Changing a minibinder against SdhE, side chain by side chain

The starting design is a 93-residue minibinder modelled against the FAD assembly factor SdhE from Thiotrichales. Every structure here is a prediction, and every verdict on binding comes from scoring a predicted interface rather than from an experiment.

Target sequence: MGILKQNEAQWQERLIRLRWACHRTHNELNKPLLGFLENVYPSLEMGEQFAFERLLSAADHDILQWLKGKQLPNDQGIVTILALIQQAS

Starting design: SARAQYNRKYKKDRKIVIKYAKKKGLSKLYIKRILRFFKLTFDFLAFDLNGNFVYDPSEKRVEEFVDFLLGIGKFLKLMKKGIKEDEEAEAAQ

The predicted pose of the binder on its target:
């Protein structure tokens, strides 16, 4: 079960904040992150949603290395999210 | 320290947000709502998983944040609602 949408305004504020967080300096990250936010994130269970949000706190270089399969984070929730992002790409 | 780096950067970037929003002609109440959203977003991006302070946007990137918010129709609706509520609260006091 995903994040409860008890207040639509708060939900939309969350999505806006996350949309900005997906706009990275490294442009190659923008499409996969924004696409995932728009198409998959709303349907995720709460723990998965929080893991995506934790992924967005990482530096662009780390996210790039993870998406290219060159490194994996030590956070299993983020590992799951990375797999889902790759499937959606 | 990571907290000291956060405080210095946040204070600097917040001034950029205010300056740029004023340049665009936004009202005091509108700027207040942008700053609330700026703080929530800044706090979300500030630290990596290890607690290091990592959010260091350029001045241009901070200005893009303001433009980004102004370009979103949903944000404009939330701004109008929030400003109306603030005005009603001030009138009630």
């Amino acid at each position: 079960m995903g994040i409860l949408k008890q207040n639509e305004a708060q939900w939309q504020e969350r999505l806006i904040r996350l949309r900005w967080a997906c706009h990275r300096t490294h442009n190659e990250l923008n499409k996969p992150l924004l696409g995932f936010l728009e198409n998959v994130y709303p349907s995720l269970e709460m723990g998965e949603q929080f893991a995506f949000e934790r992924l967005l706190s990482a530096a662009d270089h780390d996210i790039l290395q993870w998406l290219k399969g060159k490194q994996l984070p030590n956070d299993q929730g983020i590992v799951t999210i990375l797999a889902l992002i790759q499937q959606a790409s | 320290s990571a907290r000291a780096q956060y405080n210095r950067k946040y204070k600097k970037d917040r001034k950029i947000v205010i300056k740029y929003a004023k340049k665009k002609g936004l009202s005091k109440l509108y700027i207040k709502r942008i700053l609330r959203f700026f703080k929530l977003t800044f706090d979300f991006l500030a630290f990596d998983l290890n607690g290091n302070f990592v959010y260091d946007p350029s001045e241009k990137r901070v200005e893009e944040f303001v433009d980004f918010l102004l370009g979103i129709g949903k944000f404009l609706k939330l701004m109008k609602k929030g400003i109306k509520e603030d005005e009603e609260a001030e009138a009630a006091q």

The binder lies along a target helix that runs through E13, I16, R17 and W20. From the binder's second helix, R36 forms a salt bridge with target E13, F37 rests against target E13, I16 and R17, and L45 meets target A21. Binder F44 sits among target L18, A21, E53 and L56, while binder L49 reaches from a loop to target R54.

Binder T41, Y55, R61, F65 and F68 surround target W20. Farther along, binder I72 and F75 touch target I16, and binder K74 and L78 lie against target Q12.

1. Q: What does L40->E/E64->R do to the starting design? A: The pair is predicted to be beneficial, and both changes are carried forward. In the second helix, L40 only grazes target R17, whereas glutamate forms a salt bridge with it, despite lying near the negative target E13. Position 64, in the third helix, brushes target W20 before and after. The salt bridge is the visible difference, but this variant cannot say which change brings the gain.

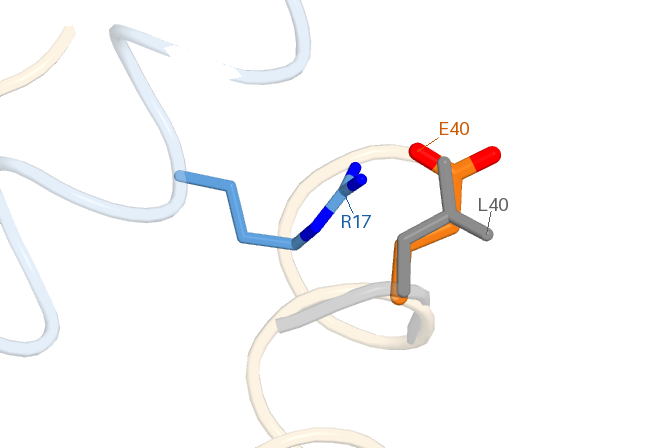
L40->E beside target R17, with the old side chain in gray, the new one in orange and the target in blue. Dashes in these pictures mark polar contacts in a single prediction; the description keeps to bonds found in a majority of the models.

2. Q: How does E40->D/L45->V compare? A: It scores below the best design so far and is dropped. Each of these second-helix side chains loses a carbon. Aspartate stays near target E13 but no longer bridges to R17, valine hardly reaches target A21, and binder F44 loses contact with target L56. Looser packing around position 45 is a plausible cause, though the changes are not separated here.

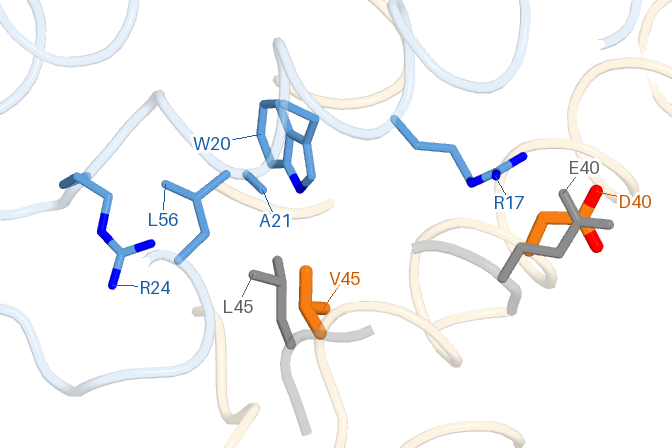
E40->D/L45->V with target R17, W20, A21, R24 and L56.

3. Q: What happens with K74->Y/F75->Y in the fourth helix? A: The variant is predicted to bind more weakly and is set aside. In the best design so far, K74 packs and hydrogen bonds with target Q12, and F75 rests on target I16. Neither tyrosine keeps a consistent contact, and binder L78 leaves target A9, suggesting that this helix sits less snugly.

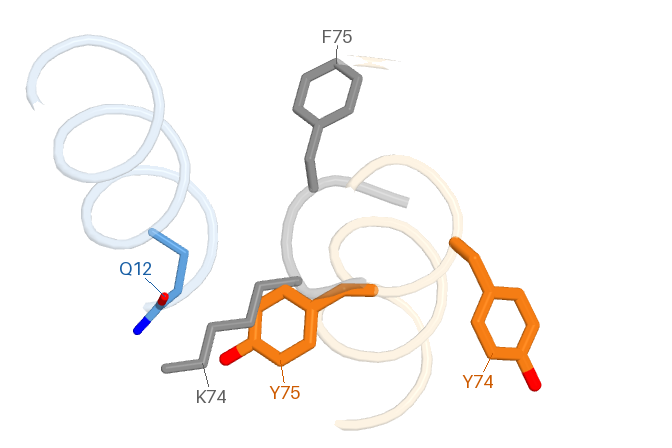
K74->Y/F75->Y near target Q12, with the old binder laid onto the new pose.

4. Q: And R36->K/F47->Y? A: This is predicted to be neutral, so neither change is kept. Lysine gives up the salt bridge that binder R36 makes with target E13, leaving only a glancing contact. Loop position 47 skims target S57 with either ring. The bridge to E13 appears to add little, as is common for charge pairs exposed to water.

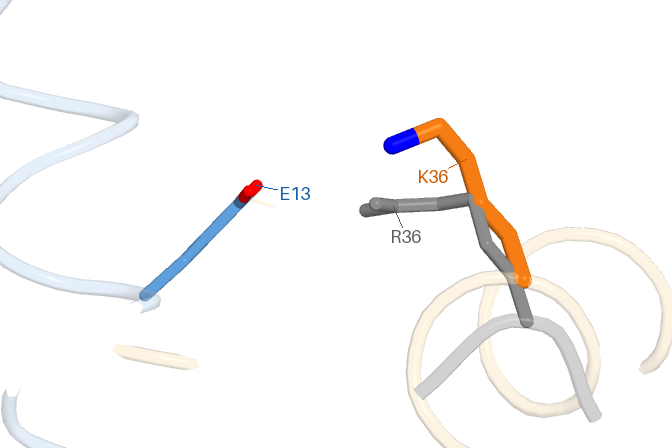
R36->K beside target E13.

5. Q: What comes of two loop changes, Y55->I/R61->I? A: The result is a large predicted loss, and the variant is dropped. Binder Y55 normally hydrogen bonds to target W20, while R61 lies against target W20 and H23 and hydrogen bonds to the H23 backbone. An isoleucine side chain can make neither bond. The variant cannot be placed reliably on the target, so its contacts are unknown, and either change could be responsible.

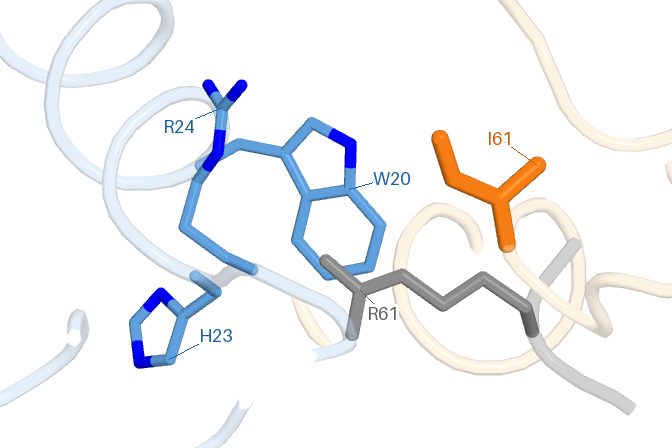
R61->I with target W20, H23 and R24, the variant laid onto the earlier design's pose.

6. Q: How does L45->F/L49->D fare? A: It is computed to be unfavorable, and both leucines stay. Phenylalanine keeps the contact with target A21 and adds S57. Aspartate abandons the packing against target R54 and puts a negative charge near target D75. Binder T41, F44 and F75 also lose their contacts with target W20, A21 and I16, respectively. Charge repulsion may be unsettling the wider interface.

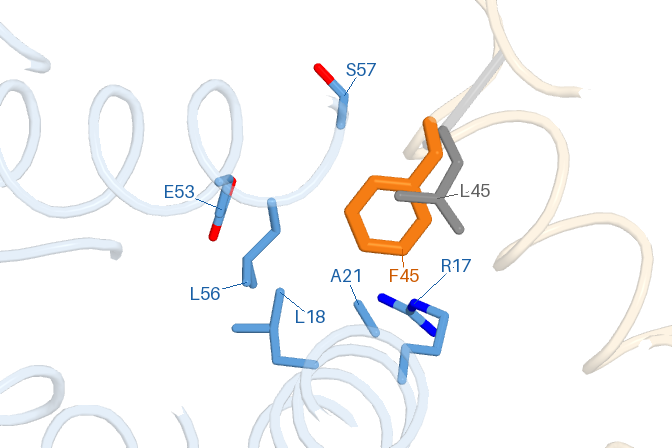
L45->F among target R17, L18, A21, E53, L56 and S57, with the old binder laid onto the new pose.

7. Q: What does I72->D do on its own? A: It is predicted to bind more tightly and becomes the best design so far. This residue, in the loop before the fourth helix, trades packing against target I16 for a salt bridge with target R19. Binder F44 loses target L56 and binder F75 loses target I16, so the new charge pair seems to outweigh several hydrophobic contacts.

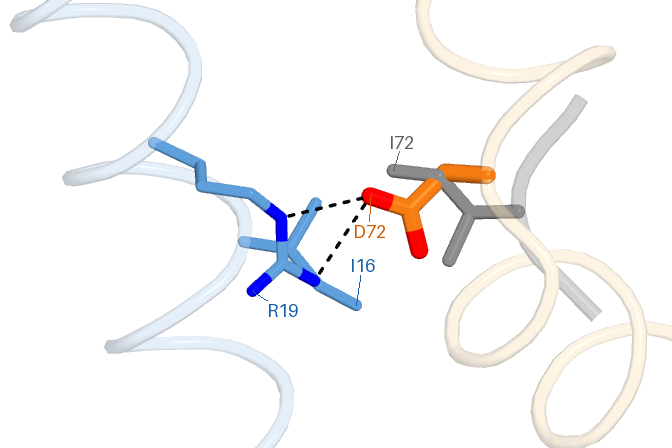
I72->D with target I16 and R19.

8. Q: What is the effect of L69->K/K74->G? A: The pair is predicted to be strongly deleterious and is discarded. Beforehand, L69 in the third helix lightly touches target I16, and K74 now packs against that same residue. Afterward, no dependable binding pose emerges. Glycine can destabilize a helix, and lysine may suit a hydrophobic position poorly, but both explanations are conjecture.

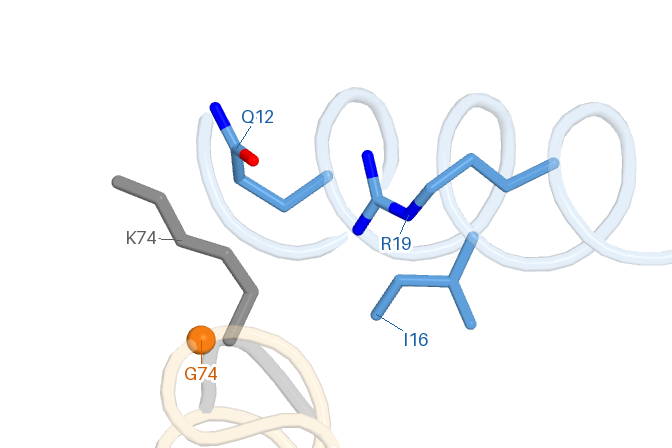
K74->G near target Q12, I16 and R19, the variant laid onto the earlier design's pose.

9. Q: What about E40->D alone? A: It scores about level with the best design so far, and E40 stays. The salt bridge with target R17 dwindles to a light touch, but the close approach to target E13 also disappears, and binder F44 regains target L56. These effects may cancel. The result points toward L45->V as the cost in variant 2, although the surrounding design has since changed.

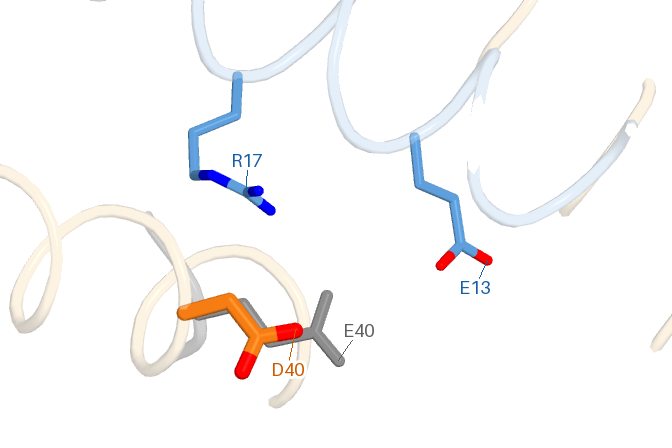
E40->D with target E13 and R17.

10. Q: How does the second helix take F37->W? A: The variant is predicted to bind far more weakly, so F37 remains. Phenylalanine contacts target E13, I16 and R17, while tryptophan keeps only the first two. One missing contact hardly explains so large a drop. A reasonable inference is that the site fits a single ring closely and accommodates the bulkier indole poorly.

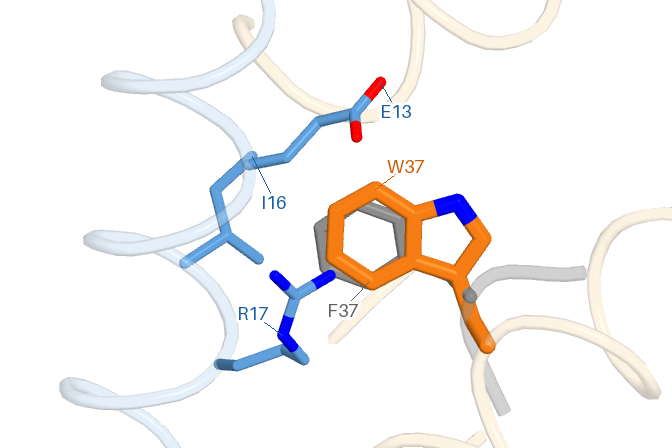
F37->W against target E13, I16 and R17.

11. Q: What follows from Y30->E/K74->D? A: This is a predicted gain, and both changes are carried forward. Position 30, in the second helix, has no persistent target contact in either form. Aspartate at 74 still packs against target I16 and adds a salt bridge with target R19, the partner of binder D72. Reversing the charge beside that arginine is the likelier explanation, but an indirect effect of E30 cannot be excluded.

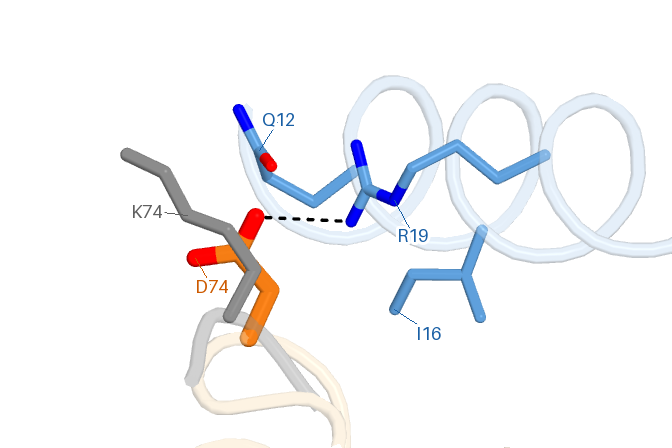
K74->D with target Q12, I16 and R19.

12. Q: Where does L49->R/Y55->F land? A: It scores below the best design so far and is not kept. Arginine still lies against target R54 and bridges to target D75, but brings like charges together at R54. Phenylalanine packs against target W20 without tyrosine's hydrogen bond, and binder R61 loses its bond to the target H23 backbone. Binder L45 gains contacts with target W20, L56 and S57, apparently too little to offset the repulsion or the missing bonds.

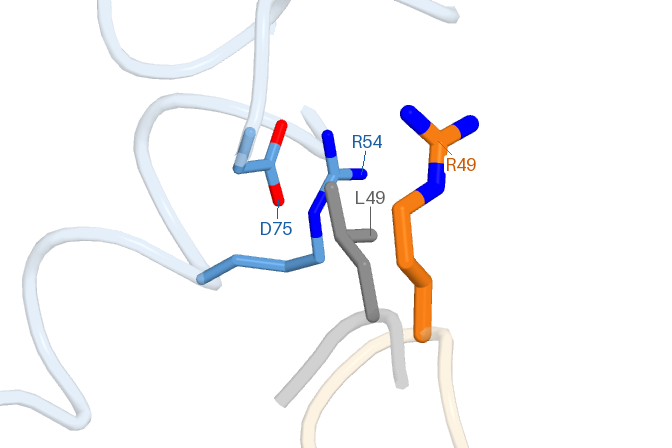
L49->R with target R54 and D75, the old binder laid onto the new pose.

13. Q: What does E40->M do? A: It is predicted to be neutral, and the design stays as it is. Methionine packs against target E13, removing both the salt bridge to target R17 and the like-charge pairing with E13. As with aspartate, the bridge seems dispensable, perhaps because attraction and repulsion nearly balance here.

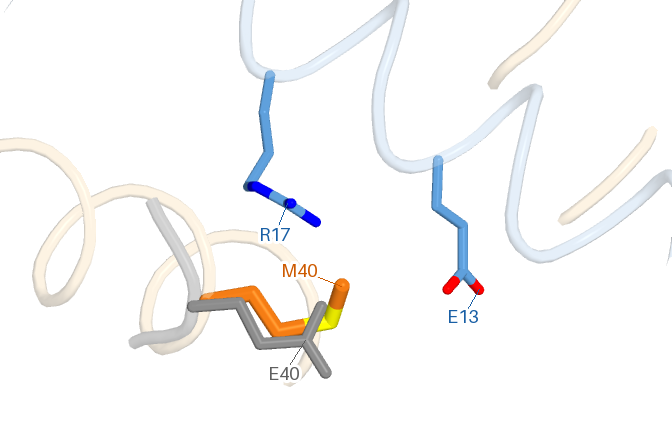
E40->M with target E13 and R17.

14. Q: How does E40->L/F65->S turn out? A: It is computed to be strongly unfavorable and is dropped. The restored leucine merely skims target R17. Serine, in the third helix, still touches target W20 and even hydrogen bonds to it, but the surroundings rearrange. Binder Y55 loses its bond to W20 and R61 its packing, while binder F38 and L69 move against that ring and F75 regains target I16. Since position 40 tolerates other changes, losing the F65 ring is the more likely cause, though it is not tested alone.

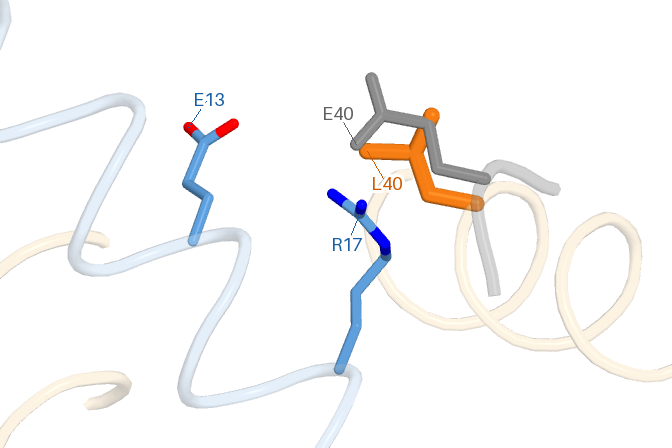
E40->L with target E13 and R17.

15. Q: What happens with R61->P? A: The change is predicted to be beneficial and is carried forward. Arginine packs against target W20 and hydrogen bonds to the target H23 backbone, whereas proline makes no lasting target contact. Elsewhere, binder P57 settles onto target S57 and A58, and binder F44 exchanges target E53 for R14. Proline restricts the backbone, so it may help by shaping the loop and positioning its neighbors.

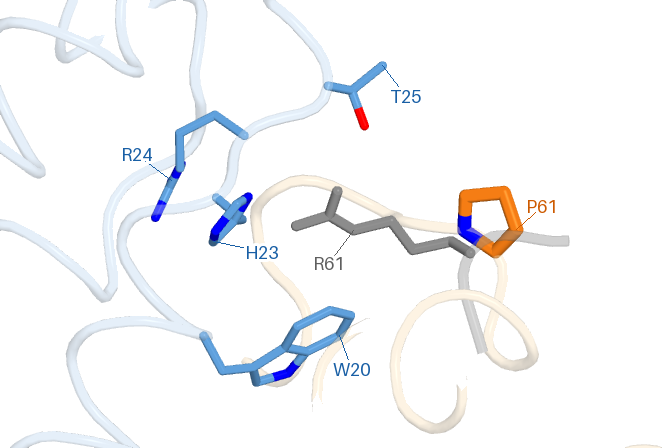
R61->P near target W20, H23, R24 and T25.

16. Q: What is the result of F44->V/F68->V? A: A large predicted loss, so both rings stay. Binder F44 contacts target R14, R17 and L18, and valine holds none of them. In the third helix, F68 spans target I16, R19, W20 and H23, while valine reaches only the last two. Binder L45 also leaves target A21, and Y55 loses its bond to W20. Valine is probably too short at one or both positions.

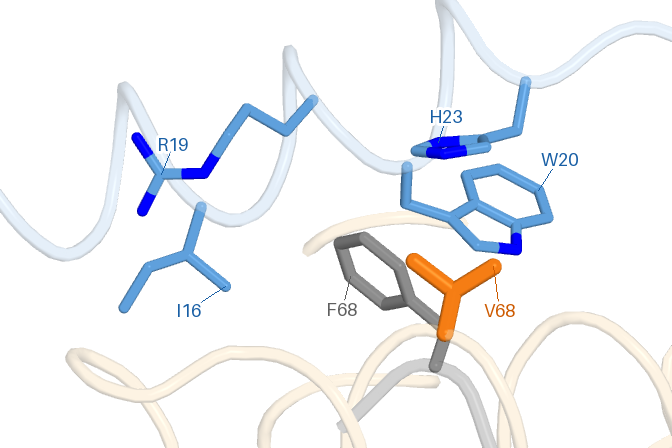
F68->V with target I16, R19, W20 and H23.

17. Q: What does L45->F do by itself? A: It is predicted to be neutral, and L45 is retained. The ring adds target R17 and L18 to the contact with A21, but binder F44 loses L18, so the neighbors may simply be trading surface. This suggests that L49->D is the costly change in variant 6, albeit in a different background.

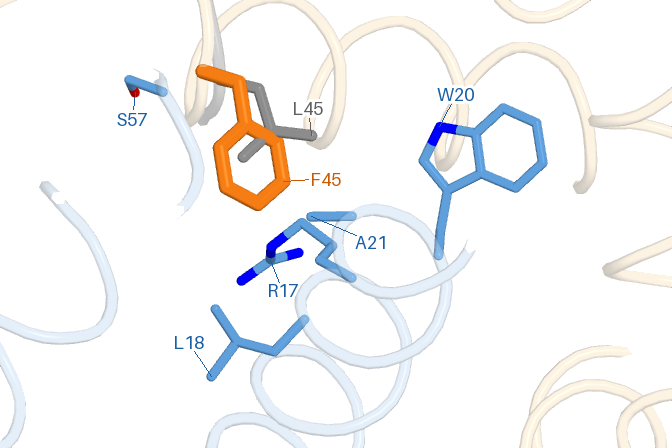
L45->F with target R17, L18, W20, A21 and S57.

The best design overall is variant 15, which carries Y30->E/L40->E/R61->P/E64->R/I72->D/K74->D. It scores far above the starting design, and its interface is predicted with confidence.

Final design: SARAQYNRKYKKDRKIVIKYAKKKGLSKLEIKRILRFFKETFDFLAFDLNGNFVYDPSEKPVERFVDFLLGDGDFLKLMKKGIKEDEEAEAAQ

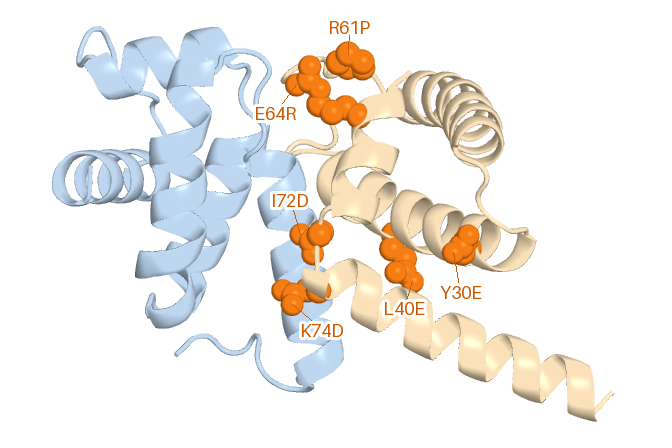
The whole final complex, with the target in pale blue, the binder in pale orange and the side chains that differ from the start as orange spheres.

Against SdhE, the predictions favor an aromatic core laid along the target helix. Binder F37 covers target E13, I16 and R17, binder F44 covers R14, R17 and L18, and binder F65 and F68 pack against target W20, to which Y55 hydrogen bonds. Only F37 is tested alone, so the case for the other rings rests on paired changes.

Around that core, the predictions favor aspartates at binder 72 and 74 facing target R19, leucine or phenylalanine at 45 over target A21, and leucine at 49 against target R54. They also favor proline at 61, in a loop where binder S58 hydrogen bonds to target T25 and D60, and binder K60 to the target H23 backbone. Binder positions 36 and 40 are more forgiving, and their salt bridges appear optional.

The clearest thing to avoid is tryptophan at binder 37. Paired changes also argue against small side chains at 44, 45, 65 and 68, removing the hydroxyl at 55, and placing either charge at 49, near the oppositely charged target R54 and D75. Toward the fourth helix, the predictions disfavor tyrosines at 74 and 75 together, and lysine at 69 combined with glycine at 74.